# Mutating a nanobody against a cold-shock domain protein

Target, a CSD domain-containing protein (possibly one domain of it): MDERETGVVKWFNDKKGYGFISRESGEDVFVHYTSIAGEGFRSLAEGERVEFTIKQDHKGQAAVDVRKL

Starting nanobody: EVQLVESGGGVVQPGGSLRLSCAASGFTFRYKLYYWYRQAAGIERELIASIFLETMIDYVDSVKGRFTISRDNSENTMYLQMNSLRAEDTGLYYCTAIAVDIGSPRRDDDLDYWGQGTLVTVSS

Structure prediction before any mutation:
């Protein structure tokens, strides 16, 4: 089952809808705006604390179900 | 060199359908994000659909239930199926793609690529 992690937004490009989250351990993880809780075009702020789950597949990994804390 | 080419635009009557295609070349095939935008005369571009990891799909409310975004990984082609077209759907439709490599979070933030657009006109 998917364990939740917390991290800090490293940067997020509001115009393009993606960015990276710094994890407590491990490599930075990619986040797309469609994976952020809410509706419409969602965004994050650098330095913001978030909670998320890691989704892994053959092509890499990304943060999903991302919630602002 | 990365190129995006839109096709499939044209003139249709209200209630009609069109299928737009976006052919991408020059990409490494990893972690692409795809969007469709549209722009009516005198208005800023509007994001209307996005697809990430083939399963994370989003639409603006005005097109939900009428438009469907999809992609074909083997040919690097993205599609927008537009049904039940309305006059307010008239505009220039652009596809965009973002090539993102997980190992490079500090690379140039301007990683997006745009096509020249394909015109959709809905008129009676």
């Amino acid at each position: 089952m998917d364990e939740r992690e917390t991290g800090v937004v490293k940067w997020f490009n509001d115009k393009k809808g993606y960015g990276f989250i710094s994890r407590e351990s491990g490599e930075d993880v990619f986040v797309h705006y469609t994976s952020i809780a809410g509706e419409g075009f969602r965004s994050l702020a650098e330095g913001e604390r978030v909670e998320f789950t890691i989704k892994q597949d053959h092509k890499g990994q990304a943060a999903v179900d991302v919630r602002k804390l | 060199e990365v190129q995006l080419v839109e096709s499939g635009g044209g003139v249709v009557q209200p209630g009609g359908s069109l299928r737009l295609s976006c052919a991408a070349s020059g990409f490494t095939f990893r972690y692409k994000l795809y969007y469709w935008y549209r722009q009516a005369a005198g208005i800023e571009r509007e994001l209307i659909a996005s697809i990430f990891l083939e399963t994370m799909i989003d639409y603006v409310d005005s097109v939900k239930g009428r438009f469907t975004i999809s992609r074909d990984n083997s040919e690097n082609t993205m599609y927008l199926q537009m049904n039940s077209l309305r006059a307010e759907d008239t505009g220039l439709y652009y596809c965009t793609a973002i090539a993102v490599d997980i190992g490079s979070p500090r690379r140039d933030d301007d990683l997006d690529y745009w096509g020249q657009g394909t015109l959709v006109t809905v008129s009676s």

The site is a strand surface bearing the target's Trp11, Tyr18, Phe20, Phe30 and His32, bordered by a short helix (Tyr33 to Ser35) and loops carrying Lys16 and Lys59. The starting binder covers the aromatics with Leu33, Phe52, Ile98, Val100 and Pro105. Numbering is sequential along each chain and follows no antibody scheme.

All structures and binding outcomes here are computed predictions, not measurements. Each step mutates the incumbent, the best binder so far, and is compared with it.

## Step 1. L53E, D58F

Predicted binding is reduced by these CDR2 mutations. The binder's Leu53 grazes target Lys55, Asp57 and Ala62, while its Asp58 rests on target Thr34. Glutamate might repel target Asp57, but the variant cannot be placed reliably, so the cause stays open.

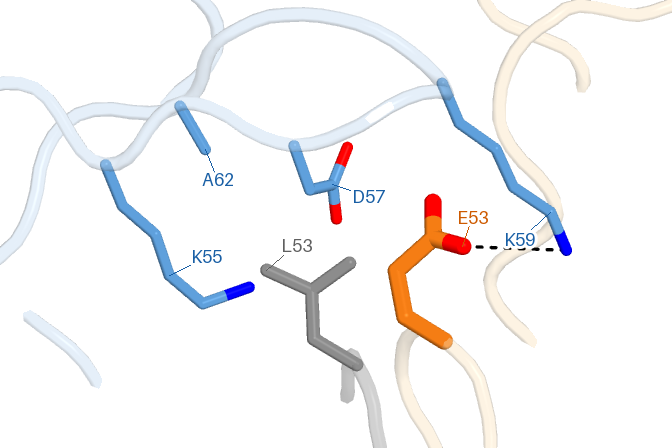
L53E beside target Lys55, Asp57 and Ala62, with the old side chain gray, the new one orange and target residues blue. Each close-up shows one of several predicted models, with close polar atoms joined by dashes; the text counts only contacts that most of the models share.

## Step 2. F52M, R106W

This pair is disfavored by the calculation. Phe52 in CDR2 lies against target Phe30, His32 and Ala62, and Arg106 in CDR3 only brushes target Trp11. The variant has no dependable pose to show which mutation is responsible.

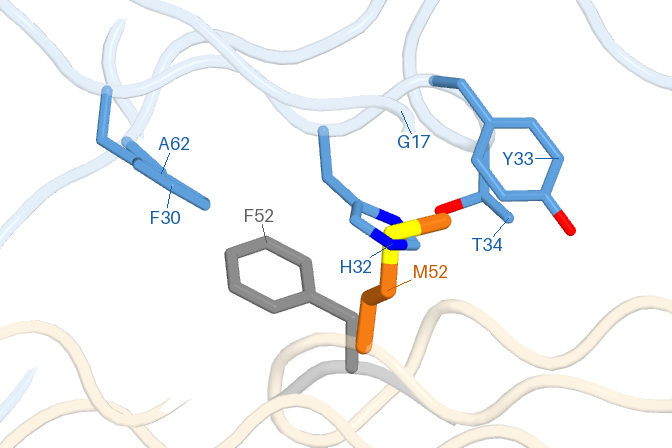
F52M laid onto the earlier pose, near target Phe30, His32 and Ala62.

## Step 3. Y35F, D112R

Predicted binding is essentially unchanged, and the incumbent stays. Removing the hydroxyl from CDR1's Tyr35 costs hydrogen bonds to target His32 and the Lys16 backbone, though the ring packs against His32. In CDR3, D112R breaks the salt bridge to target Lys16. The pose shifts, and new packing by binder Leu53 and Ile98 may compensate.

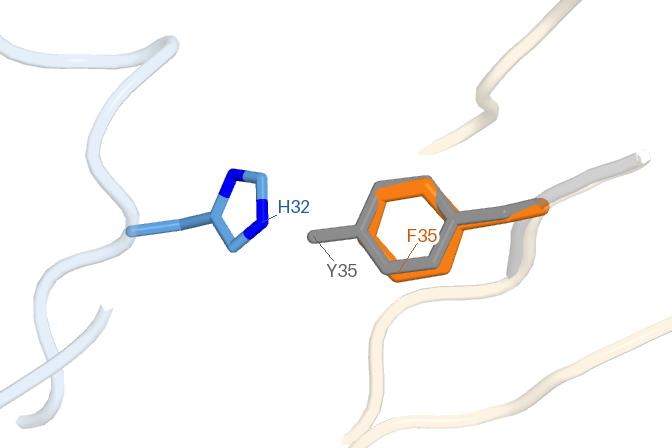
Y35F beside target His32, with the old binder laid onto the new pose.

## Step 4. Y31Q, L33N, Y35R, D58Y

By the model, this variant is less likely to bind. It replaces three CDR1 contact residues, including Leu33 on target Tyr18, Phe30 and His32, plus CDR2's Asp58. Polar asparagine plausibly suits that aromatic patch poorly, but four mutations and an uncertain pose prevent assigning blame.

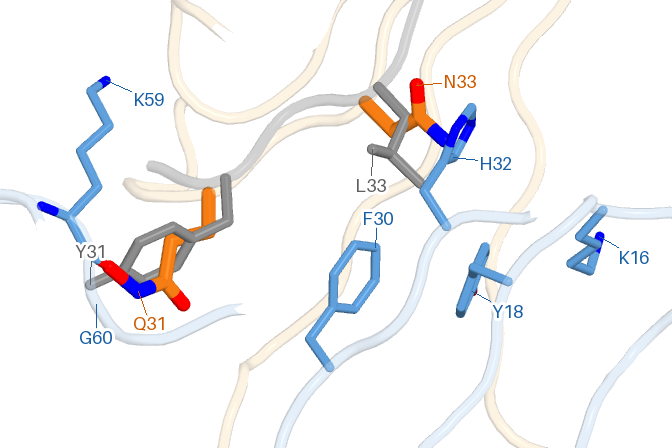
Y31Q and L33N near target Tyr18, Phe30, His32 and Lys59.

## Step 5. F52N, L53H, M56L, D109Y

The combination is inferior by the score. CDR2 loses the Phe52 ring, gains polarity at position 53 and changes the side chain touching target Val64. In CDR3, Asp109 has only marginal contact to lose. A less hydrophobic CDR2 may be the cost, though no reliable complex supports that reading.

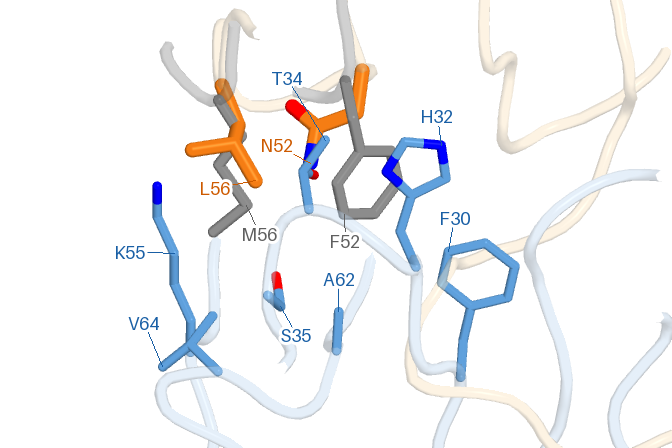
F52N and M56L laid onto the earlier pose, near target Phe30, His32 and Val64.

## Step 6. Y35F, S50M, F52M, I98L

Predicted affinity is about the same, so none is kept. Binder positions 35 and 50 trade hydrogen bonds for packing. The binder's Met52 retains only the contact with target Ala62, while its Leu98 reaches target Phe30 as well as Tyr18. The ring at position 52 thus seems replaceable in this setting, perhaps because other packing makes up for it.

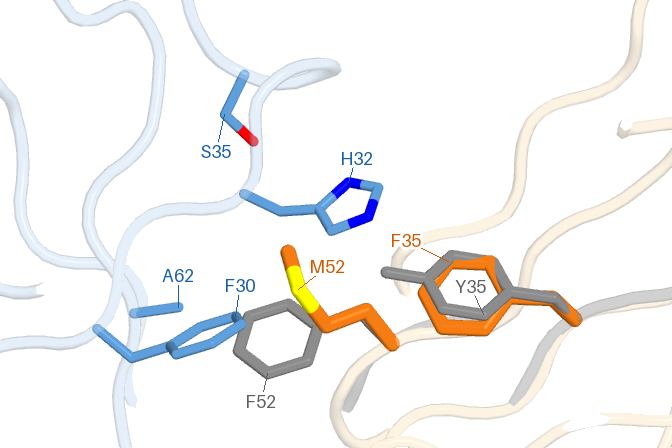
F52M and Y35F near target Phe30, His32 and Ala62, with the old binder laid onto the new pose.

## Step 7. L33Y, E54D

The calculation shows no clear preference, and the incumbent remains. In a shifted pose, the new CDR1 tyrosine keeps target Phe30 and hydrogen-bonds to the Gln61 backbone, but leaves Tyr18 and His32. CDR2's Asp54 touches target Lys59 and forms a backbone hydrogen bond with target Asp57, bringing two negative charges close. Gains and losses appear to cancel.

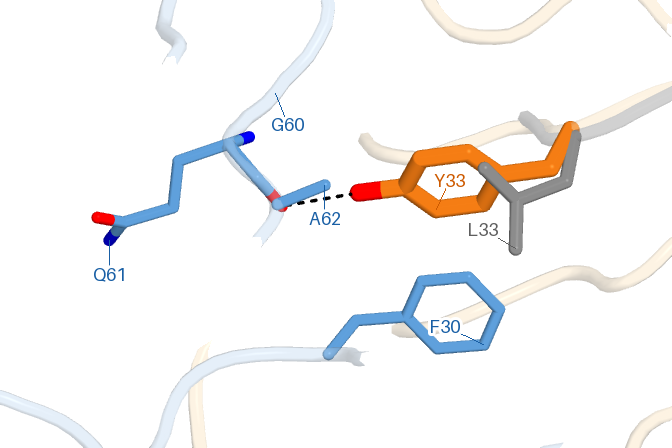
L33Y near target Phe30 and Gln61, with the old binder laid onto the new pose.

## Step 8. F29D, S104N, P105S, D110P

Predicted binding is improved, and all four mutations carry forward. In CDR3, Ser105 preserves proline's backbone hydrogen bond to target Trp11 and packing on Phe20, and adds hydrogen bonds to target Lys10 and Asp28. A small hydroxyl, able to donate and accept, suits that charged pair.

Two previously idle binder positions also engage. Pro110 lies on target Tyr18 and makes a backbone hydrogen bond to target Lys16, while CDR1's Asp29 makes one to target Lys59. Binder Asn104 merely skims target Phe20. No single mutation can take the credit.

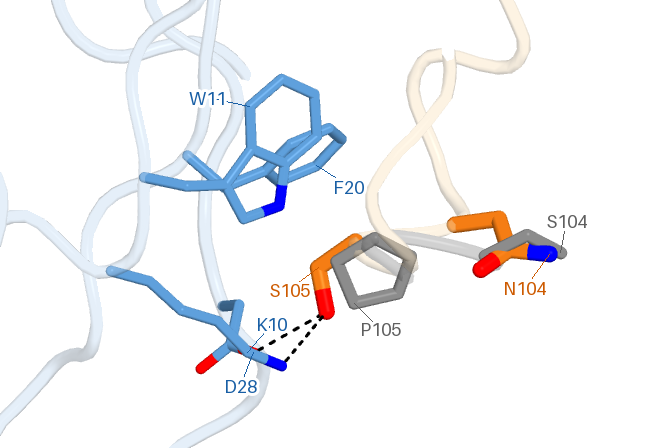
P105S and S104N with target Lys10, Trp11, Phe20 and Asp28.

## Step 9. R30L, I57T

This variant is superior by the score and becomes the incumbent. Leu30 in CDR1 and Thr57 in CDR2 only graze target Lys59 and Thr34, respectively. The benefit may be indirect: binder Arg107 gains a salt bridge to target Glu46, and binder Asp108 a hydrogen bond to target Tyr18.

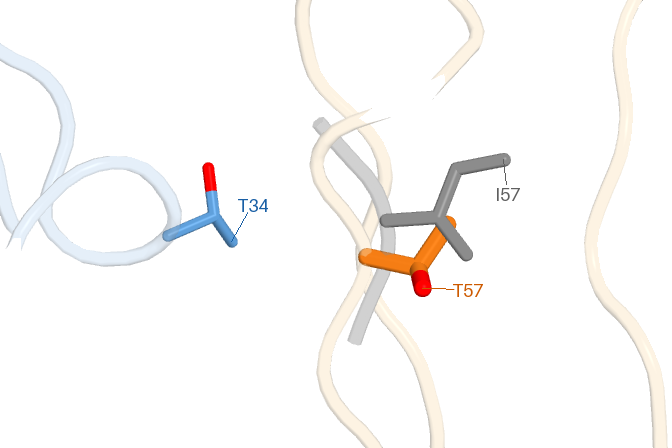
I57T beside target Thr34.

## Step 10. K32L, M56L

Predicted affinity is higher, and both mutations are kept. CDR1 position 32 has no stable target contact before or after. In CDR2, Leu56 sits on target Ser35, whereas methionine touches Thr34 and Val64. New hydrogen bonds join the binder's Leu30 backbone to target Lys59 and its Asp58 to target Tyr33, suggesting that both loops seat better.

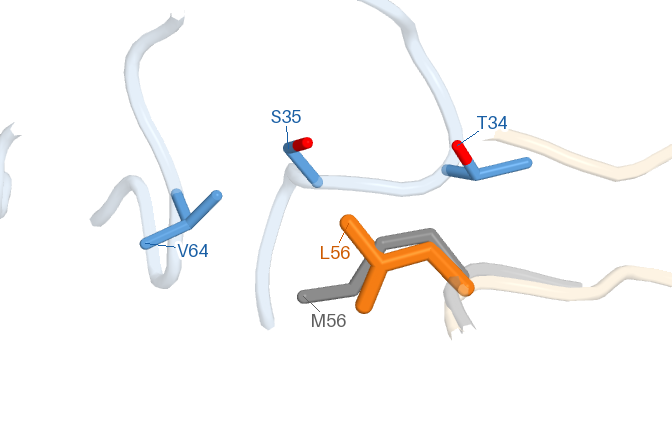
M56L near target Thr34, Ser35 and Val64.

## Step 11. L30M, I102V

Predicted binding is sharply reduced. The binder's Met30 keeps the backbone hydrogen bond to target Lys59. CDR3's Val102, one carbon smaller than isoleucine, still meets target Phe30 and Gly60 but no longer reaches Lys59. That may contribute, although the contacts hardly explain so large a drop.

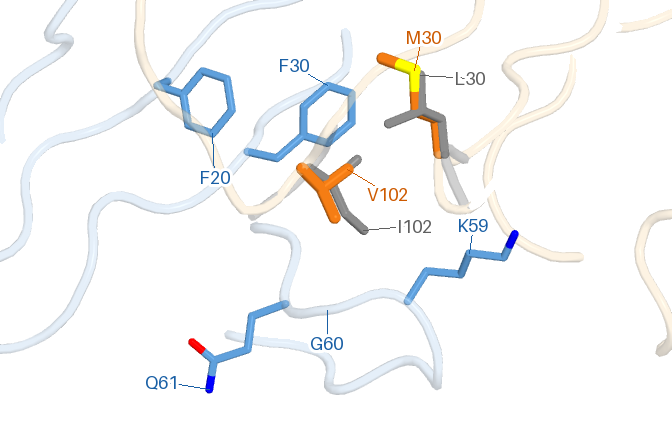
I102V and L30M near target Phe30, Lys59 and Gly60.

## Step 12. L53H, L56H

The calculation strongly disfavors these CDR2 histidines. His53 retains packing on target Lys55 and Asp57 and adds a hydrogen bond to the latter, while binder His56 spreads across target Thr34, Ser35 and Val64. However, binder Leu30 loses its backbone bond to target Lys59. That loss, or the cost of burying polar rings, may outweigh the added contacts.

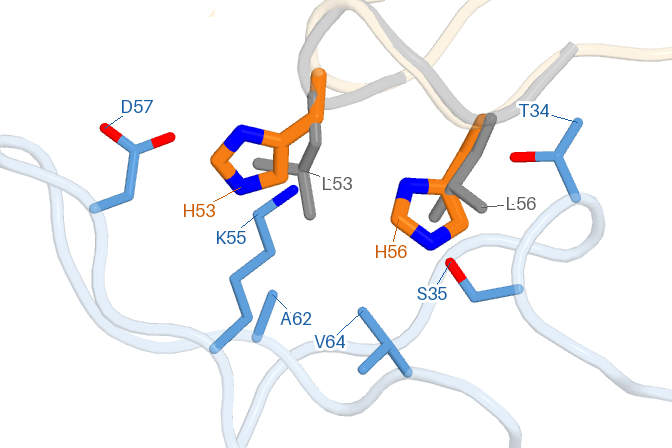
L53H and L56H near target Thr34, Ser35, Lys55 and Asp57.

## Step 13. T28N, Y31D

With these CDR1 mutations, predicted affinity is lower. Asn28 lacks threonine's backbone hydrogen bond to target Lys59. Binder Asp31 still touches that lysine but sits near target Asp57, where repulsion is plausible. CDR2 also loses contacts with target Tyr33 and Ser35.

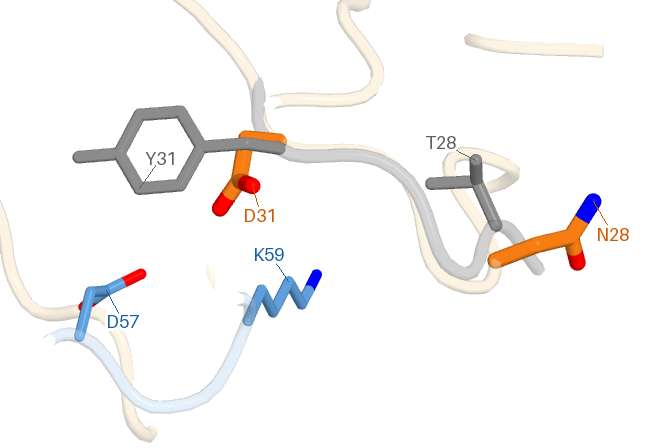
Y31D and T28N beside target Asp57 and Lys59.

## Step 14. G103R, R106E

This CDR3 variant is more likely to bind, by the model, and replaces the incumbent. Arg103 lies against target Lys59 and Gly60, where glycine offers no lasting contact, so its long side chain probably contributes packing. Binder Glu106, like the arginine before it, only brushes target Trp11. Elsewhere, binder Asp108 gains packing on target Tyr18, and binder Asp29 gives up its bond to target Lys59.

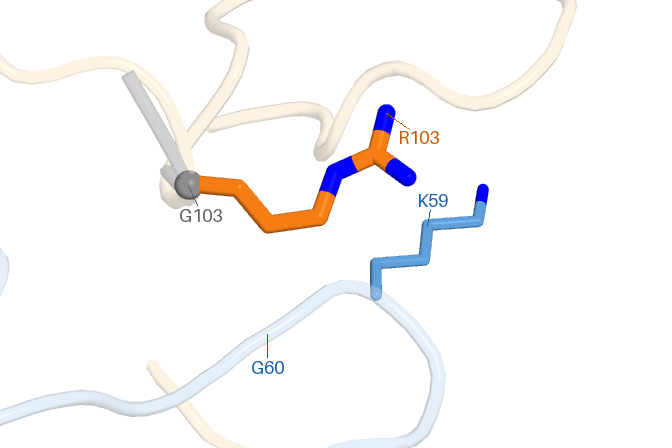
G103R beside target Lys59 and Gly60.

## Step 15. Y31E, L53G

The pair is far inferior by the score. Binder Glu31 keeps contact with target Lys59 but, like aspartate in step 13, puts negative charge near target Asp57. Glycine strips away CDR2's packing on target Lys55 and Asp57 and may loosen the loop. Binder Asp108 also leaves target Tyr18. Either mutation could drive the decline.

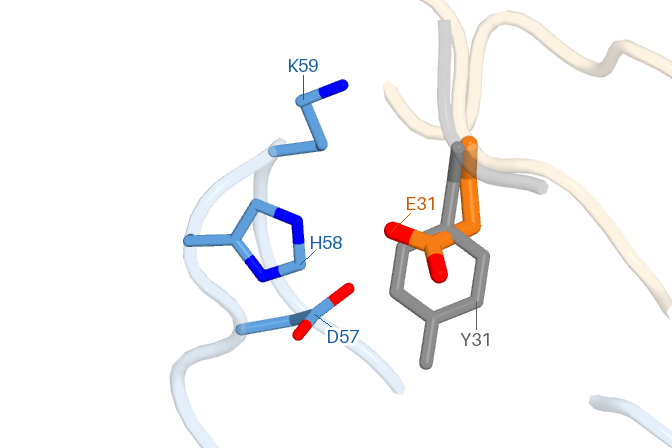
Y31E near target Asp57, His58 and Lys59.

## Step 16. S50I, S105L

Predicted affinity is much lower. CDR2's Ile50 still touches target Tyr33 but cannot supply serine's hydrogen bond. CDR3's Leu105 retains the target Trp11 and Phe20 contacts yet loses those to Lys10 and Asp28. Hydrogen bonds from binder Leu30 and Tyr35 vanish too. At least one of the mutated positions apparently prefers a small polar residue.

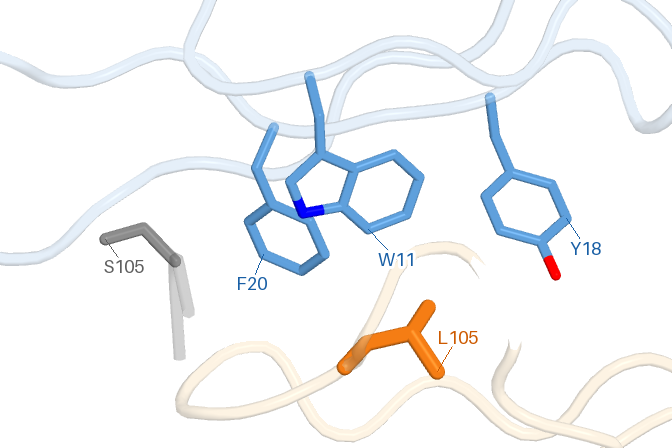
S105L near target Trp11, Tyr18 and Phe20, with the old binder laid onto the new pose.

## The resulting design

The best design comes from step 14 and carries F29D, R30L, K32L, M56L, I57T, G103R, S104N, P105S, R106E and D110P. Its predicted binding is greatly improved over the start, and its interface is modelled with confidence.

Final nanobody: EVQLVESGGGVVQPGGSLRLSCAASGFTDLYLLYYWYRQAAGIERELIASIFLETLTDYVDSVKGRFTISRDNSENTMYLQMNSLRAEDTGLYYCTAIAVDIRNSERDDPLDYWGQGTLVTVSS

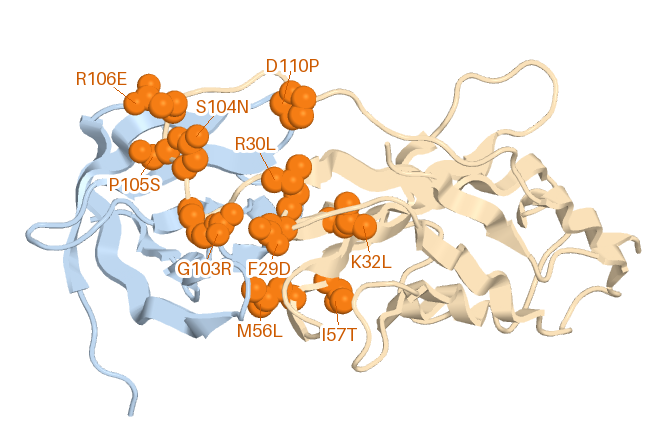
The final complex, with the target pale blue, the binder pale orange and side chains that differ from the start as orange spheres.

## What this target wants

The predictions favor hydrophobic cover for target Tyr18, Phe30 and His32, supplied by binder Leu33, Phe52, Val100, Ile102 and Pro110. Around it, they favor small polar partners: binder Ser105 for target Lys10 and Asp28, and binder Ser50 and Asp58 for target Tyr33. The target's Lys55 to Gly60 stretch takes packing from binder Tyr31, Leu53, Ile102 and Arg103, plus a backbone hydrogen bond from Leu30.

The calculation disfavors designs with an acid at binder position 31, polar residues or glycine at 53, a shorter side chain at 102, or bulky hydrophobics replacing both Ser50 and Ser105. Each warning is inferred from mutations made in combination.